The binder covers a mixed patch of strands, loops and a short helix on its target, a pyridoxamine 5'-phosphate oxidase family protein from Candidatus Kaiserbacteria bacterium. Aromatic, aliphatic and charged side chains all share this surface.

Target sequence: MQNDELRTKVIAFLNAHRKAVFAILDVEGQPTTSLMLYAIDDDMTVYFGTRRSFSKYQHIIDHPVVSLSVIEEVLDPLKVVDIRGDVTEVPHDELDTVHTFFKTKNNSKYYVEGAEDFTMFKLVPHFVRWLDAESGDLQIIDLNIDAT

The starting design, a 94-residue helical minibinder: MSKKEAKELLEKKAKEILEIYKKNNGSDPEKEKLFVDFLDDVVKMLLESIEAGDYDDAFEVIAEVTMDAQGDPDYEIALLLFRSAVKEIKKRAQ

This is the structural model for those sequences.
Amino acid sequence: MQNDELRTKVIAFLNAHRKAVFAILDVEGQPTTSLMLYAIDDDMTVYFGTRRSFSKYQHIIDHPVVSLSVIEEVLDPLKVVDIRGDVTEVPHDELDTVHTFFKTKNNSKYYVEGAEDFTMFKLVPHFVRWLDAESGDLQIIDLNIDAT
Amino acid sequence: MSKKEAKELLEKKAKEILEIYKKNNGSDPEKEKLFVDFLDDVVKMLLESIEAGDYDDAFEVIAEVTMDAQGDPDYEIALLLFRSAVKEIKKRAQ
Repeated sequence: MQNDELRTKVIAFLNAHRKAVFAILDVEGQPTTSLMLYAIDDDMTVYFGTRRSFSKYQHIIDHPVVSLSVIEEVLDPLKVVDIRGDVTEVPHDELDTVHTFFKTKNNSKYYVEGAEDFTMFKLVPHFVRWLDAESGDLQIIDLNIDAT
Repeated sequence: MSKKEAKELLEKKAKEILEIYKKNNGSDPEKEKLFVDFLDDVVKMLLESIEAGDYDDAFEVIAEVTMDAQGDPDYEIALLLFRSAVKEIKKRAQ
């Protein structure tokens, strides 16, 4: 399968799902997990939000390397995407734009535009892995390392 | 149940939740303001769903916020109490 076709398939899968299990490090550097809503763009950048008053906000700020997994709920066919990357907080003056994009992909009522405590993060992937048991292949996505 | 009655029940619940928060956390105006803003945001979101007659949507909103609030007990307690309030509103609307 060509890398472009594989990226298209993975993006379509991710756009068909709303939530992922995120793995983040707590204040002691221990892995923790949470279920979070996300949106993904055509560059496979992942957007997600939280409130700055929540403990996970500070955990991400302190340890801005995050992993996530998106799965089909059923085991047959088994389909899984694993993503790892670096996280940055979306600048305040860009929040409305990012929030508007997020809602085109994930129709969440929780993410209230303009709420002072709410913020968003941008995850730029370093690694994407696609497992598709229906095809019988394990495939790692080439993130176009040459694009700098 | 009327839209006005639903709003009053949710606002009453938010006041109860705030009193629990104050008992647990003492006086800190900055943290209290953030918590009040959170409570107001939740009431607004739930009223939009309830006024549309869509209780499944209201429960989905609560689930979304609860997923994000995991690890923050004061916020988790708030969402459990809001969920109970929405259940009561739904029951009285039938």

All structures and binding changes here are predicted rather than measured. Each trial mutates the working design, the best so far, and is compared with it.

## Trial 1: Around an aromatic ring

Does F38Y/A69V/D72L give the binder better predicted affinity? All three original residues touch target Phe54. Binder Phe38 also meets target Arg51, and binder Asp72 hydrogen-bonds to target Ser55.

Result: No, predicted affinity is far poorer. No reliable bound structure emerges, so any explanation is tentative, but leucine cannot make aspartate's hydrogen bonds.

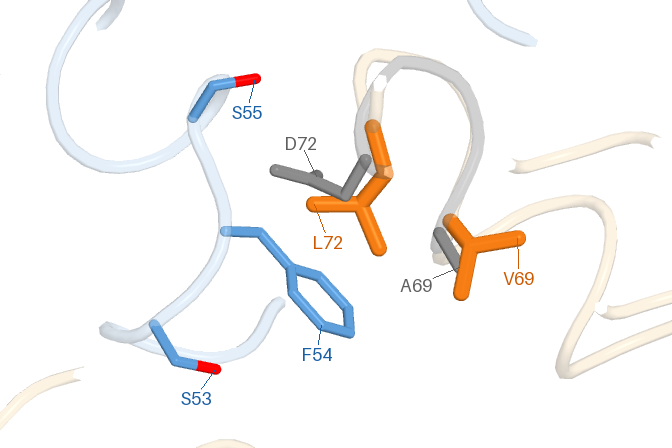
D72L and A69V near target Ser53, Phe54 and Ser55, with old side chains gray, new ones orange and target residues blue. Only one of the repeated predictions is pictured each time, with dashes for its possible hydrogen bonds; only those that persist from model to model count as bonds in the text.

## Trial 2: Two aspartates and a tyrosine

Could D68T/D72Y/Y75I boost binding? Binder Asp68, on helix 3, hydrogen-bonds to target Thr50 and Tyr110 and pairs with Lys56. The binder's Asp72 and Tyr75 hydrogen-bond to target Ser55 and Ser53, respectively.

Result: No, predicted binding falls sharply. Binder Thr68 keeps only target Phe54 and Tyr110, binder Tyr72 shifts to target Lys56 and His59, and binder Ile75 loses touch. Dismantling so many polar contacts probably hurts.

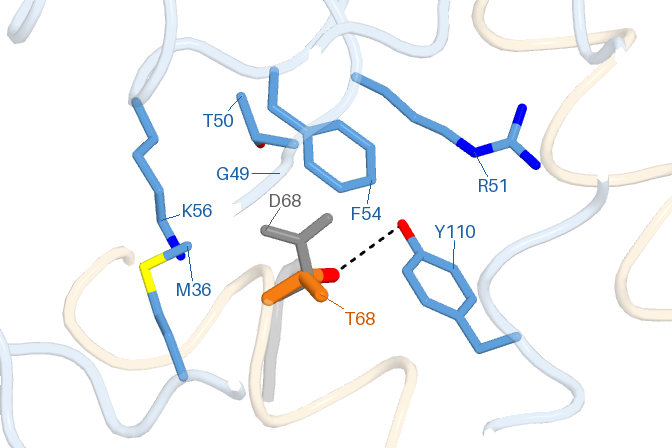
D68T beside target Thr50, Phe54, Lys56 and Tyr110.

## Trial 3: Across two helices

F38H/D41Y/D68A: good idea or bad? On helix 2, binder Phe38 rests against target Arg51 and Phe54, and binder Asp41 forms a salt bridge with that arginine. Binder Asp68 bonds to target Thr50 and Tyr110.

Result: Bad idea; modelled binding drops steeply. The binder's His38 and Tyr41 move to the target's Tyr110–Ala115 loop, and its Ala68 has no side-chain hydrogen bonds to offer. The new contacts apparently cannot replace the old ones.

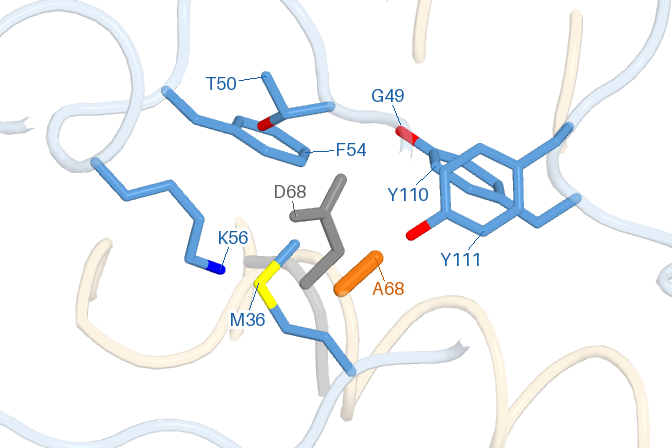
D68A near target Thr50, Phe54 and Tyr110.

## Trial 4: Mostly smaller side chains

Does M45A/S49Q/V65A/Q70N favor binding or disfavor it? The binder's Met45 and Val65 lean on target Tyr110, the methionine also reaching Val112. Binder Ser49 has no steady partner, and binder Gln70 grazes target Leu35 and Lys56.

Result: The prediction favors it, and this becomes the working design. Binder Asn70 hydrogen-bonds to target Ser34, and binder Glu64 now packs against target Tyr110, although binder Asp68 loses its salt bridge. The two alanines may let the tyrosine settle closer, but no mutation can be credited alone.

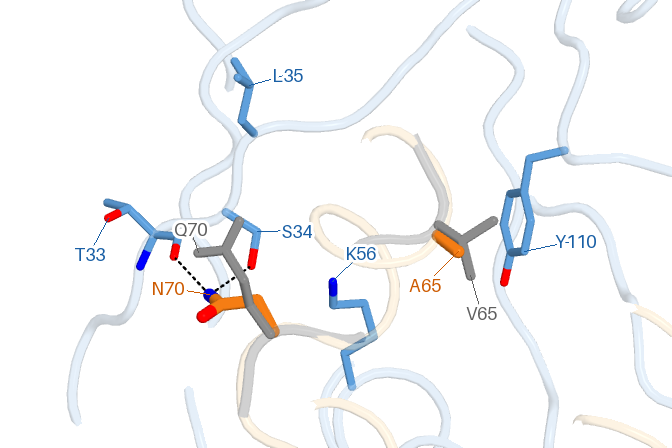
Q70N and V65A with target Ser34, Leu35 and Tyr110.

## Trial 5: Aromatics on helix 3

How does E60Q/V61F/E64W affect affinity? Both binder glutamates form salt bridges with target Arg18, and Glu64 also hydrogen-bonds to the target's Ser108–Tyr110 loop. Binder Val61 touches target Lys109.

Result: Predicted affinity decreases. Binder Phe61 adds target Tyr110, and binder Trp64 spreads across the target's Leu35–Leu37 strand, but both salt bridges disappear. Broader packing seems a poor exchange for matched charges and hydrogen bonds.

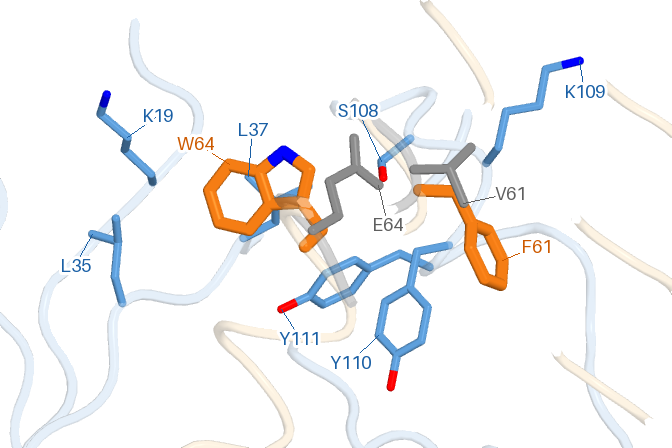
E64W and V61F among target Leu35, Leu37, Lys109 and Tyr110.

## Trial 6: Along the strand

Gain, loss or no change from E60M/M67I/N70Q? Binder Glu60 pairs with target Arg18, binder Met67 covers target Lys19 and Leu35–Leu37, and binder Asn70 bonds to target Ser34.

Result: Essentially no predicted change, so the working design stays. Binder Met60 gives up the salt bridge, Ile67 covers less of the strand, and Gln70 bonds to the backbone of target Leu35. Small gains and losses may cancel.

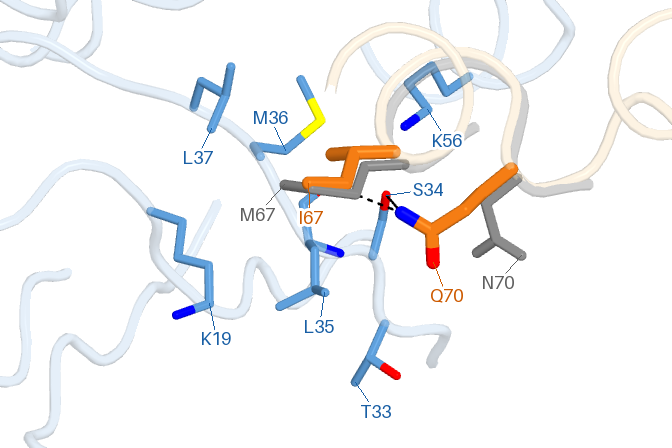
M67I and N70Q along target Ser34, Leu35, Met36 and Leu37.

## Trial 7: A proline and a charge reversal

Does L34F/F38P/E60K improve affinity? Binder Leu34 touches target Ser53, binder Phe38 meets target Arg51 and Phe54, and binder Glu60 pairs with target Arg18.

Result: No, computed affinity is poorer. Binder Phe34 keeps the serine contact, but Pro38 loses target Phe54 and Lys60 finds no partner. Proline may distort helix 2, and lysine is ill suited to facing an arginine.

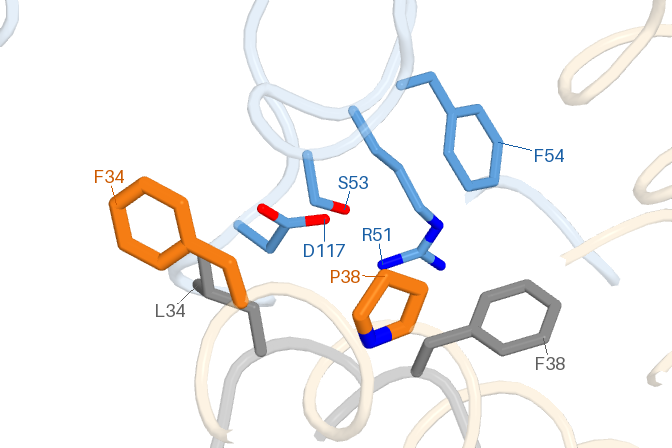
F38P and L34F beside target Arg51, Ser53 and Phe54.

## Trial 8: Two rings and an amide

Could L34Y/M67F/D68N strengthen binding? Binder Leu34 sits against target Ser53, binder Met67 lies along the target strand, and binder Asp68 bonds to target Thr50 and Tyr110.

Result: No, predicted binding weakens. Binder Tyr34 adds target Asp117, but binder Phe67 retains only target Leu35. Binder Asn68 keeps the threonine bond while trading the tyrosine bond for one to the backbone of target Gly49. Even an amide may be an imperfect substitute for this carboxylate.

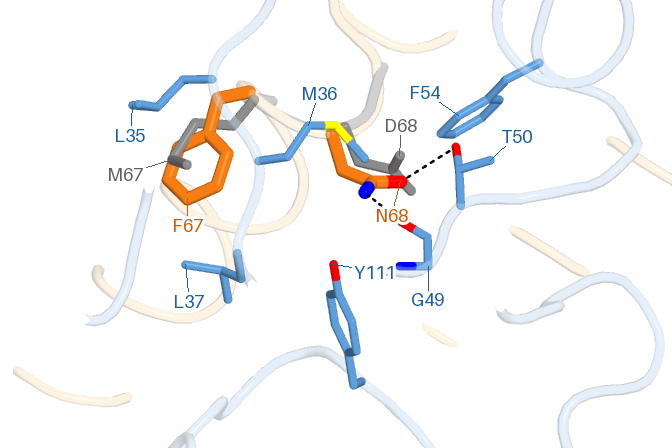
D68N and M67F near target Leu35, Gly49, Thr50 and Phe54.

## Trial 9: Hydrophobic replacements

Is D68L/N70F/D72L a good idea for binding? The binder's Asp68, Asn70 and Asp72 all make hydrogen bonds, to target Thr50 and Tyr110, Ser34, and Ser55, respectively.

Result: Bad idea; predicted binding drops heavily. The complex cannot be modelled with confidence, leaving no contacts to inspect. Plausibly, nonpolar side chains leave the target's hydroxyl groups without partners.

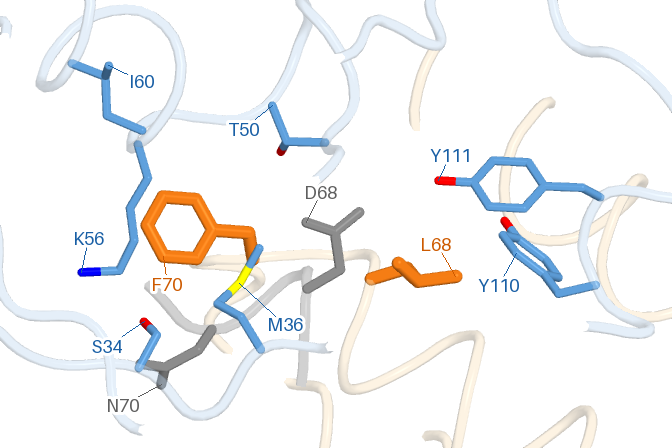
D68L and N70F near target Ser34, Thr50 and Tyr110.

## Trial 10: The acidic stripe

Does E60D/E64S/D68Y help or hinder binding? These binder acids line one face of helix 3, the glutamates engaging target Arg18 and the aspartate target Thr50 and Tyr110.

Result: It greatly hinders predicted binding. Binder Asp60 makes no steady contact, and Ser64 merely rests against target Tyr110. Binder Tyr68 packs widely but makes no side-chain hydrogen bonds. Reach and polar pairing appear to count for more than bulk.

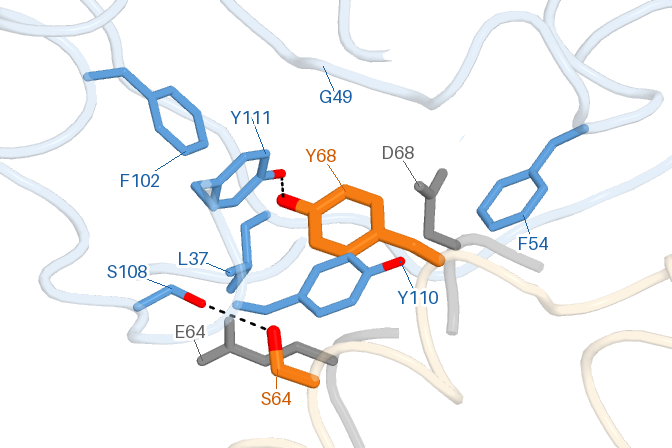
D68Y and E64S among target Leu37, Phe54, Tyr110 and Tyr111.

## Trial 11: Shorter reach

What does L34H/E64D/D68A do to affinity? Binder Leu34 touches target Ser53. Binder Glu64 links target Arg18 to the Ser108–Tyr110 loop, and binder Asp68 bonds to target Thr50 and Tyr110.

Result: Modelled affinity decreases. Binder His34 keeps its neighbor, and Asp64 still reaches target Arg18 and Ser108, but misses the backbone of Lys109 and Tyr110. Those lost bonds, together with the ones binder Ala68 cannot make, probably explain the decline.

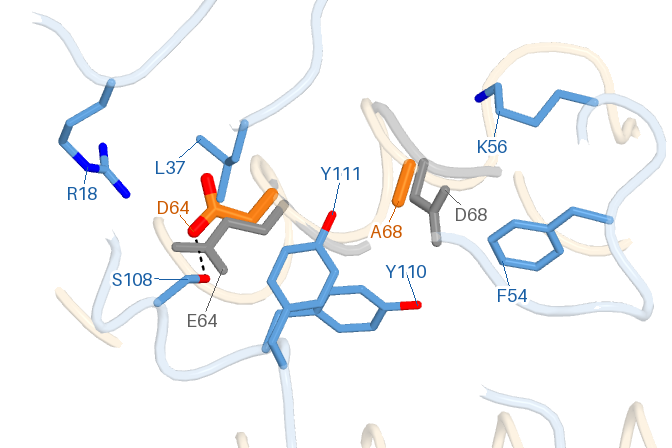
E64D and D68A with target Arg18, Ser108 and Tyr110.

## Trial 12: Helix 3 and its loop

Gain, loss or no change from M67I/N70Q/D72E? Binder Met67 covers the target strand, while the binder's Asn70 and Asp72 bond to target Ser34 and Ser55, respectively.

Result: A predicted gain, giving a new working design. Binder Ile67 packs against target Leu35 and Met36, Gln70 makes only glancing contact, and Glu72 preserves both bonds to target Ser55. Farther off, binder Lys44 gains a bond to the backbone of target Glu113. Trial 6 shares two of these mutations, so the difference points to adding Glu72, keeping Glu60, or both.

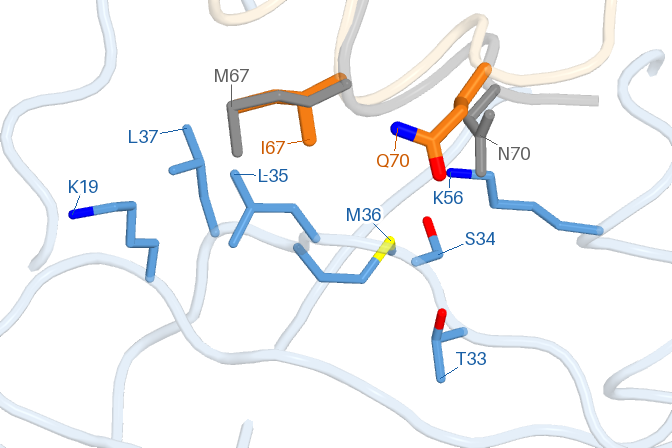
M67I and N70Q beside target Ser34, Leu35 and Met36.

## Trial 13: Moving charges

Does F38E/K44E/E60Q/Q70W raise affinity? The binder's Phe38 meets target Arg51 and Phe54, its Lys44 bonds to target Glu113, and its Glu60 pairs with target Arg18. Binder Gln70 skims the strand.

Result: No, predicted affinity is much poorer. Binder Glu38 bonds to target Ser53 but sits near the like-charged Asp117. The lysine's bond and the Arg18 pairing at position 60 vanish, and binder Trp70 finds no partner. Extra negative charge probably suits this acidic edge badly.

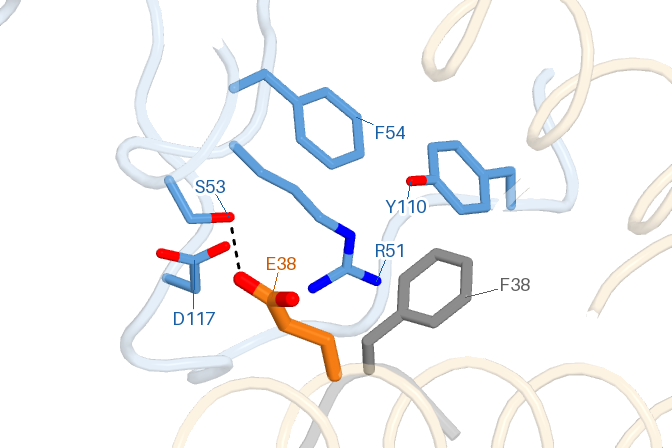
F38E near target Arg51, Ser53 and Asp117.

## Trial 14: Fewer charges

Could K33Q/D37Y/Q49V/E72M boost binding? The binder's Lys33 and Asp37 brush target Glu116 and Arg51, respectively. Binder Gln49 touches target Lys109, and binder Glu72 bonds to target Ser55.

Result: No, computed binding falls a long way. Binder Gln33 loses touch, Tyr37 meets target Glu116, and Val49 keeps target Lys109. Binder Met72 retains target Phe54 but neither serine bond, the likeliest cost given the other replacements tried there.

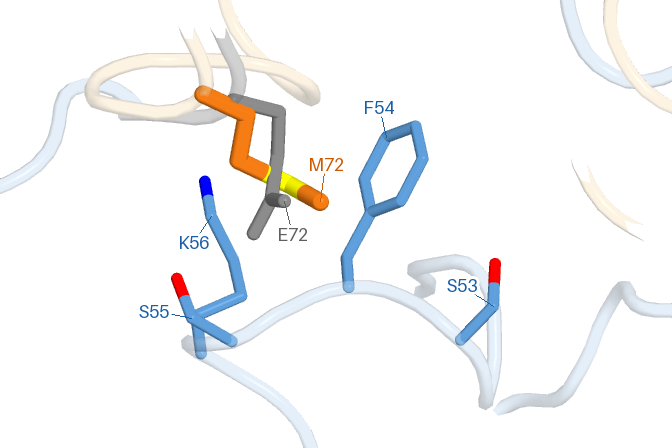
E72M beside target Phe54 and Ser55.

## Trial 15: Early in helix 2

L34A/D37N/D40N: good idea or bad? Binder Leu34 rests on target Ser53, binder Asp37 only grazes target Arg51, and binder Asp40 has no steady partner.

Result: Good idea; predicted affinity rises, and these mutations carry forward. Binder Asn37 hydrogen-bonds to target Asp117, while the binder's Ala34 and Asn40 make little or no contact and its Phe38 leaves target Phe54. Removing two negative charges may ease the approach to the target's acidic loop.

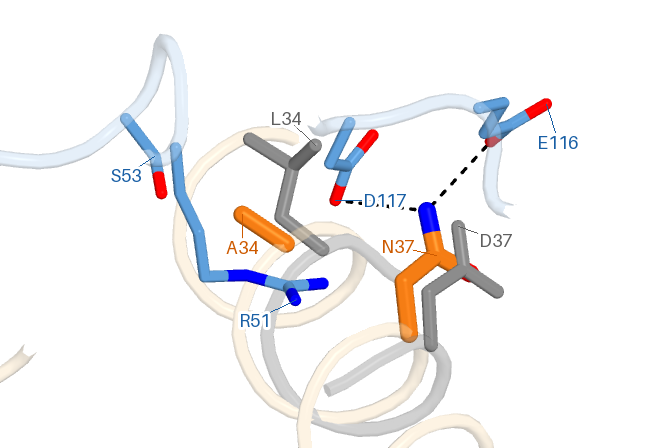
L34A and D37N near target Arg51, Ser53, Glu116 and Asp117.

## Trial 16: A pair of threonines

Does K44H/E48M/V61T/I67T favor binding? Binder Lys44 touches target Val112 and bonds to Glu113, while binder Glu48 grazes the same valine. The binder's Val61 and Ile67 meet target Lys109 and Leu35, respectively.

Result: The prediction strongly disfavors it. Binder His44 disengages, Met48 barely reaches the target, Thr61 shifts to target Tyr110, and Thr67 adds a backbone bond to target Leu35. Binder Asn37 also loses target Asp117, suggesting that helix 2 loosens its hold.

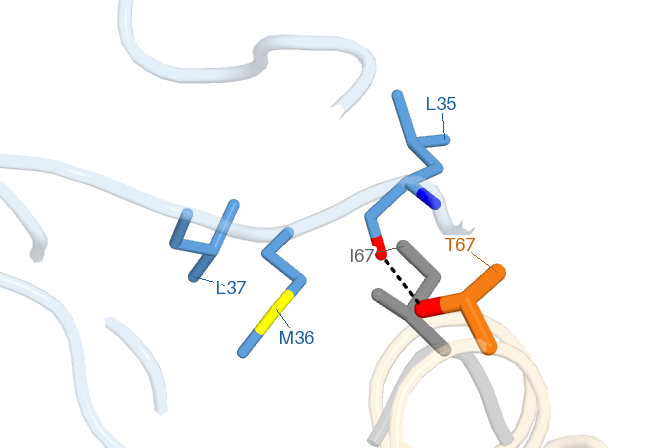
I67T against target Leu35, Met36 and Leu37.

## Trial 17: Longer side chains

How does F38M/A45K/V61L change affinity? The binder's Phe38 and Val61 pack against target Arg51 and Lys109, respectively, and its Ala45 lightly touches the loop around target Tyr110.

Result: Predicted affinity decreases sharply. Binder Met38 and Leu61 keep their partners, and Lys45 bonds to the backbone of target Tyr110 and Val112. Yet the binder's Asn37 and Lys44 lose their hydrogen bonds, perhaps because added bulk displaces helix 2.

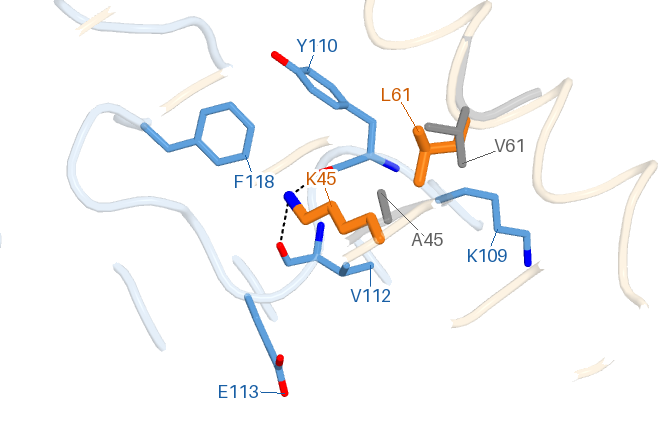
A45K and V61L near target Lys109, Tyr110 and Val112.

## Trial 18: Helices 2 and 4

Gain, loss or no change from N37D/Q49H/L80V? Binder Asn37 bonds to target Asp117, binder Gln49 touches target Lys109, and binder Leu80 makes no steady contact.

Result: A predicted loss. Binder His49 bonds to the backbone of target Lys109, and Val80 stays clear of the interface. Binder Asp37 loses target Asp117 and sits near Glu116, where repulsion is plausible. Binder Lys44 and Asp68 each lose a hydrogen bond too.

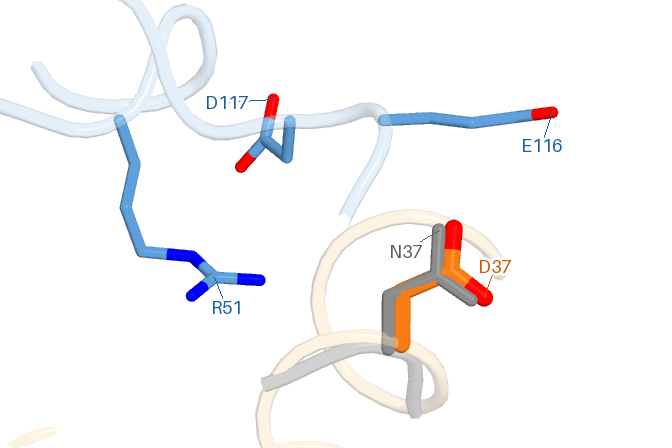
N37D near target Arg51, Glu116 and Asp117.

## What this target wants

The best design comes from trial 15 and is predicted to bind far better than the start, with a confidently modelled interface. It carries L34A/D37N/D40N/M45A/S49Q/V65A/M67I/D72E, position 70 having returned to glutamine.

Final sequence: MSKKEAKELLEKKAKEILEIYKKNNGSDPEKEKAFVNFLNDVVKALLEQIEAGDYDDAFEVIAEATIDAQGEPDYEIALLLFRSAVKEIKKRAQ

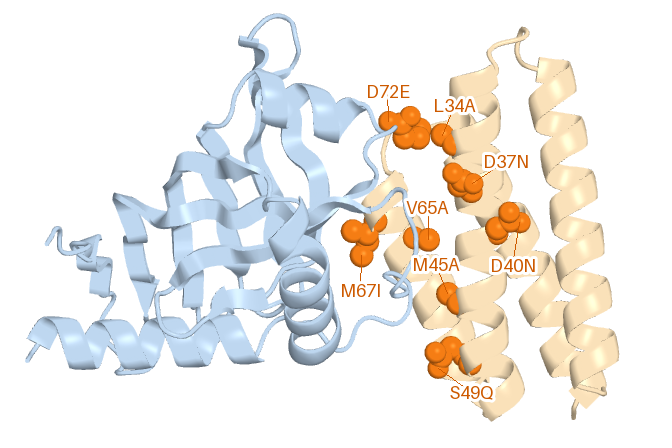
The final complex, with the target pale blue, the binder pale orange and side chains that differ from the start as orange spheres.

Because the mutations come in groups, the lessons for single positions are inferences. The predictions favor precisely placed acids on helix 3 and its loop. Binder Glu60 and Glu64 pair with target Arg18, with Glu64 long enough to reach the Tyr110 backbone. Binder Asp68 bonds to target Thr50 and Tyr110, and every trial replacing it scores worse. Position 72 suits an acid that can bond to target Ser55.

On helix 2, the predictions favor binder Phe38 and Asp41 against target Arg51, neutral Asn37 beside target Asp117, and Lys44 reaching the backbone of target Glu113. Modest nonpolar side chains complete the fit: binder Ala45 and Ala65 near target Tyr110, Val61 on target Lys109, and Ile67 on target Leu35.

They disfavor trading the hydrogen-bonding acids for hydrophobic bulk, crowding the target's Tyr110 loop, and adding negative charge near its Glu116 and Asp117.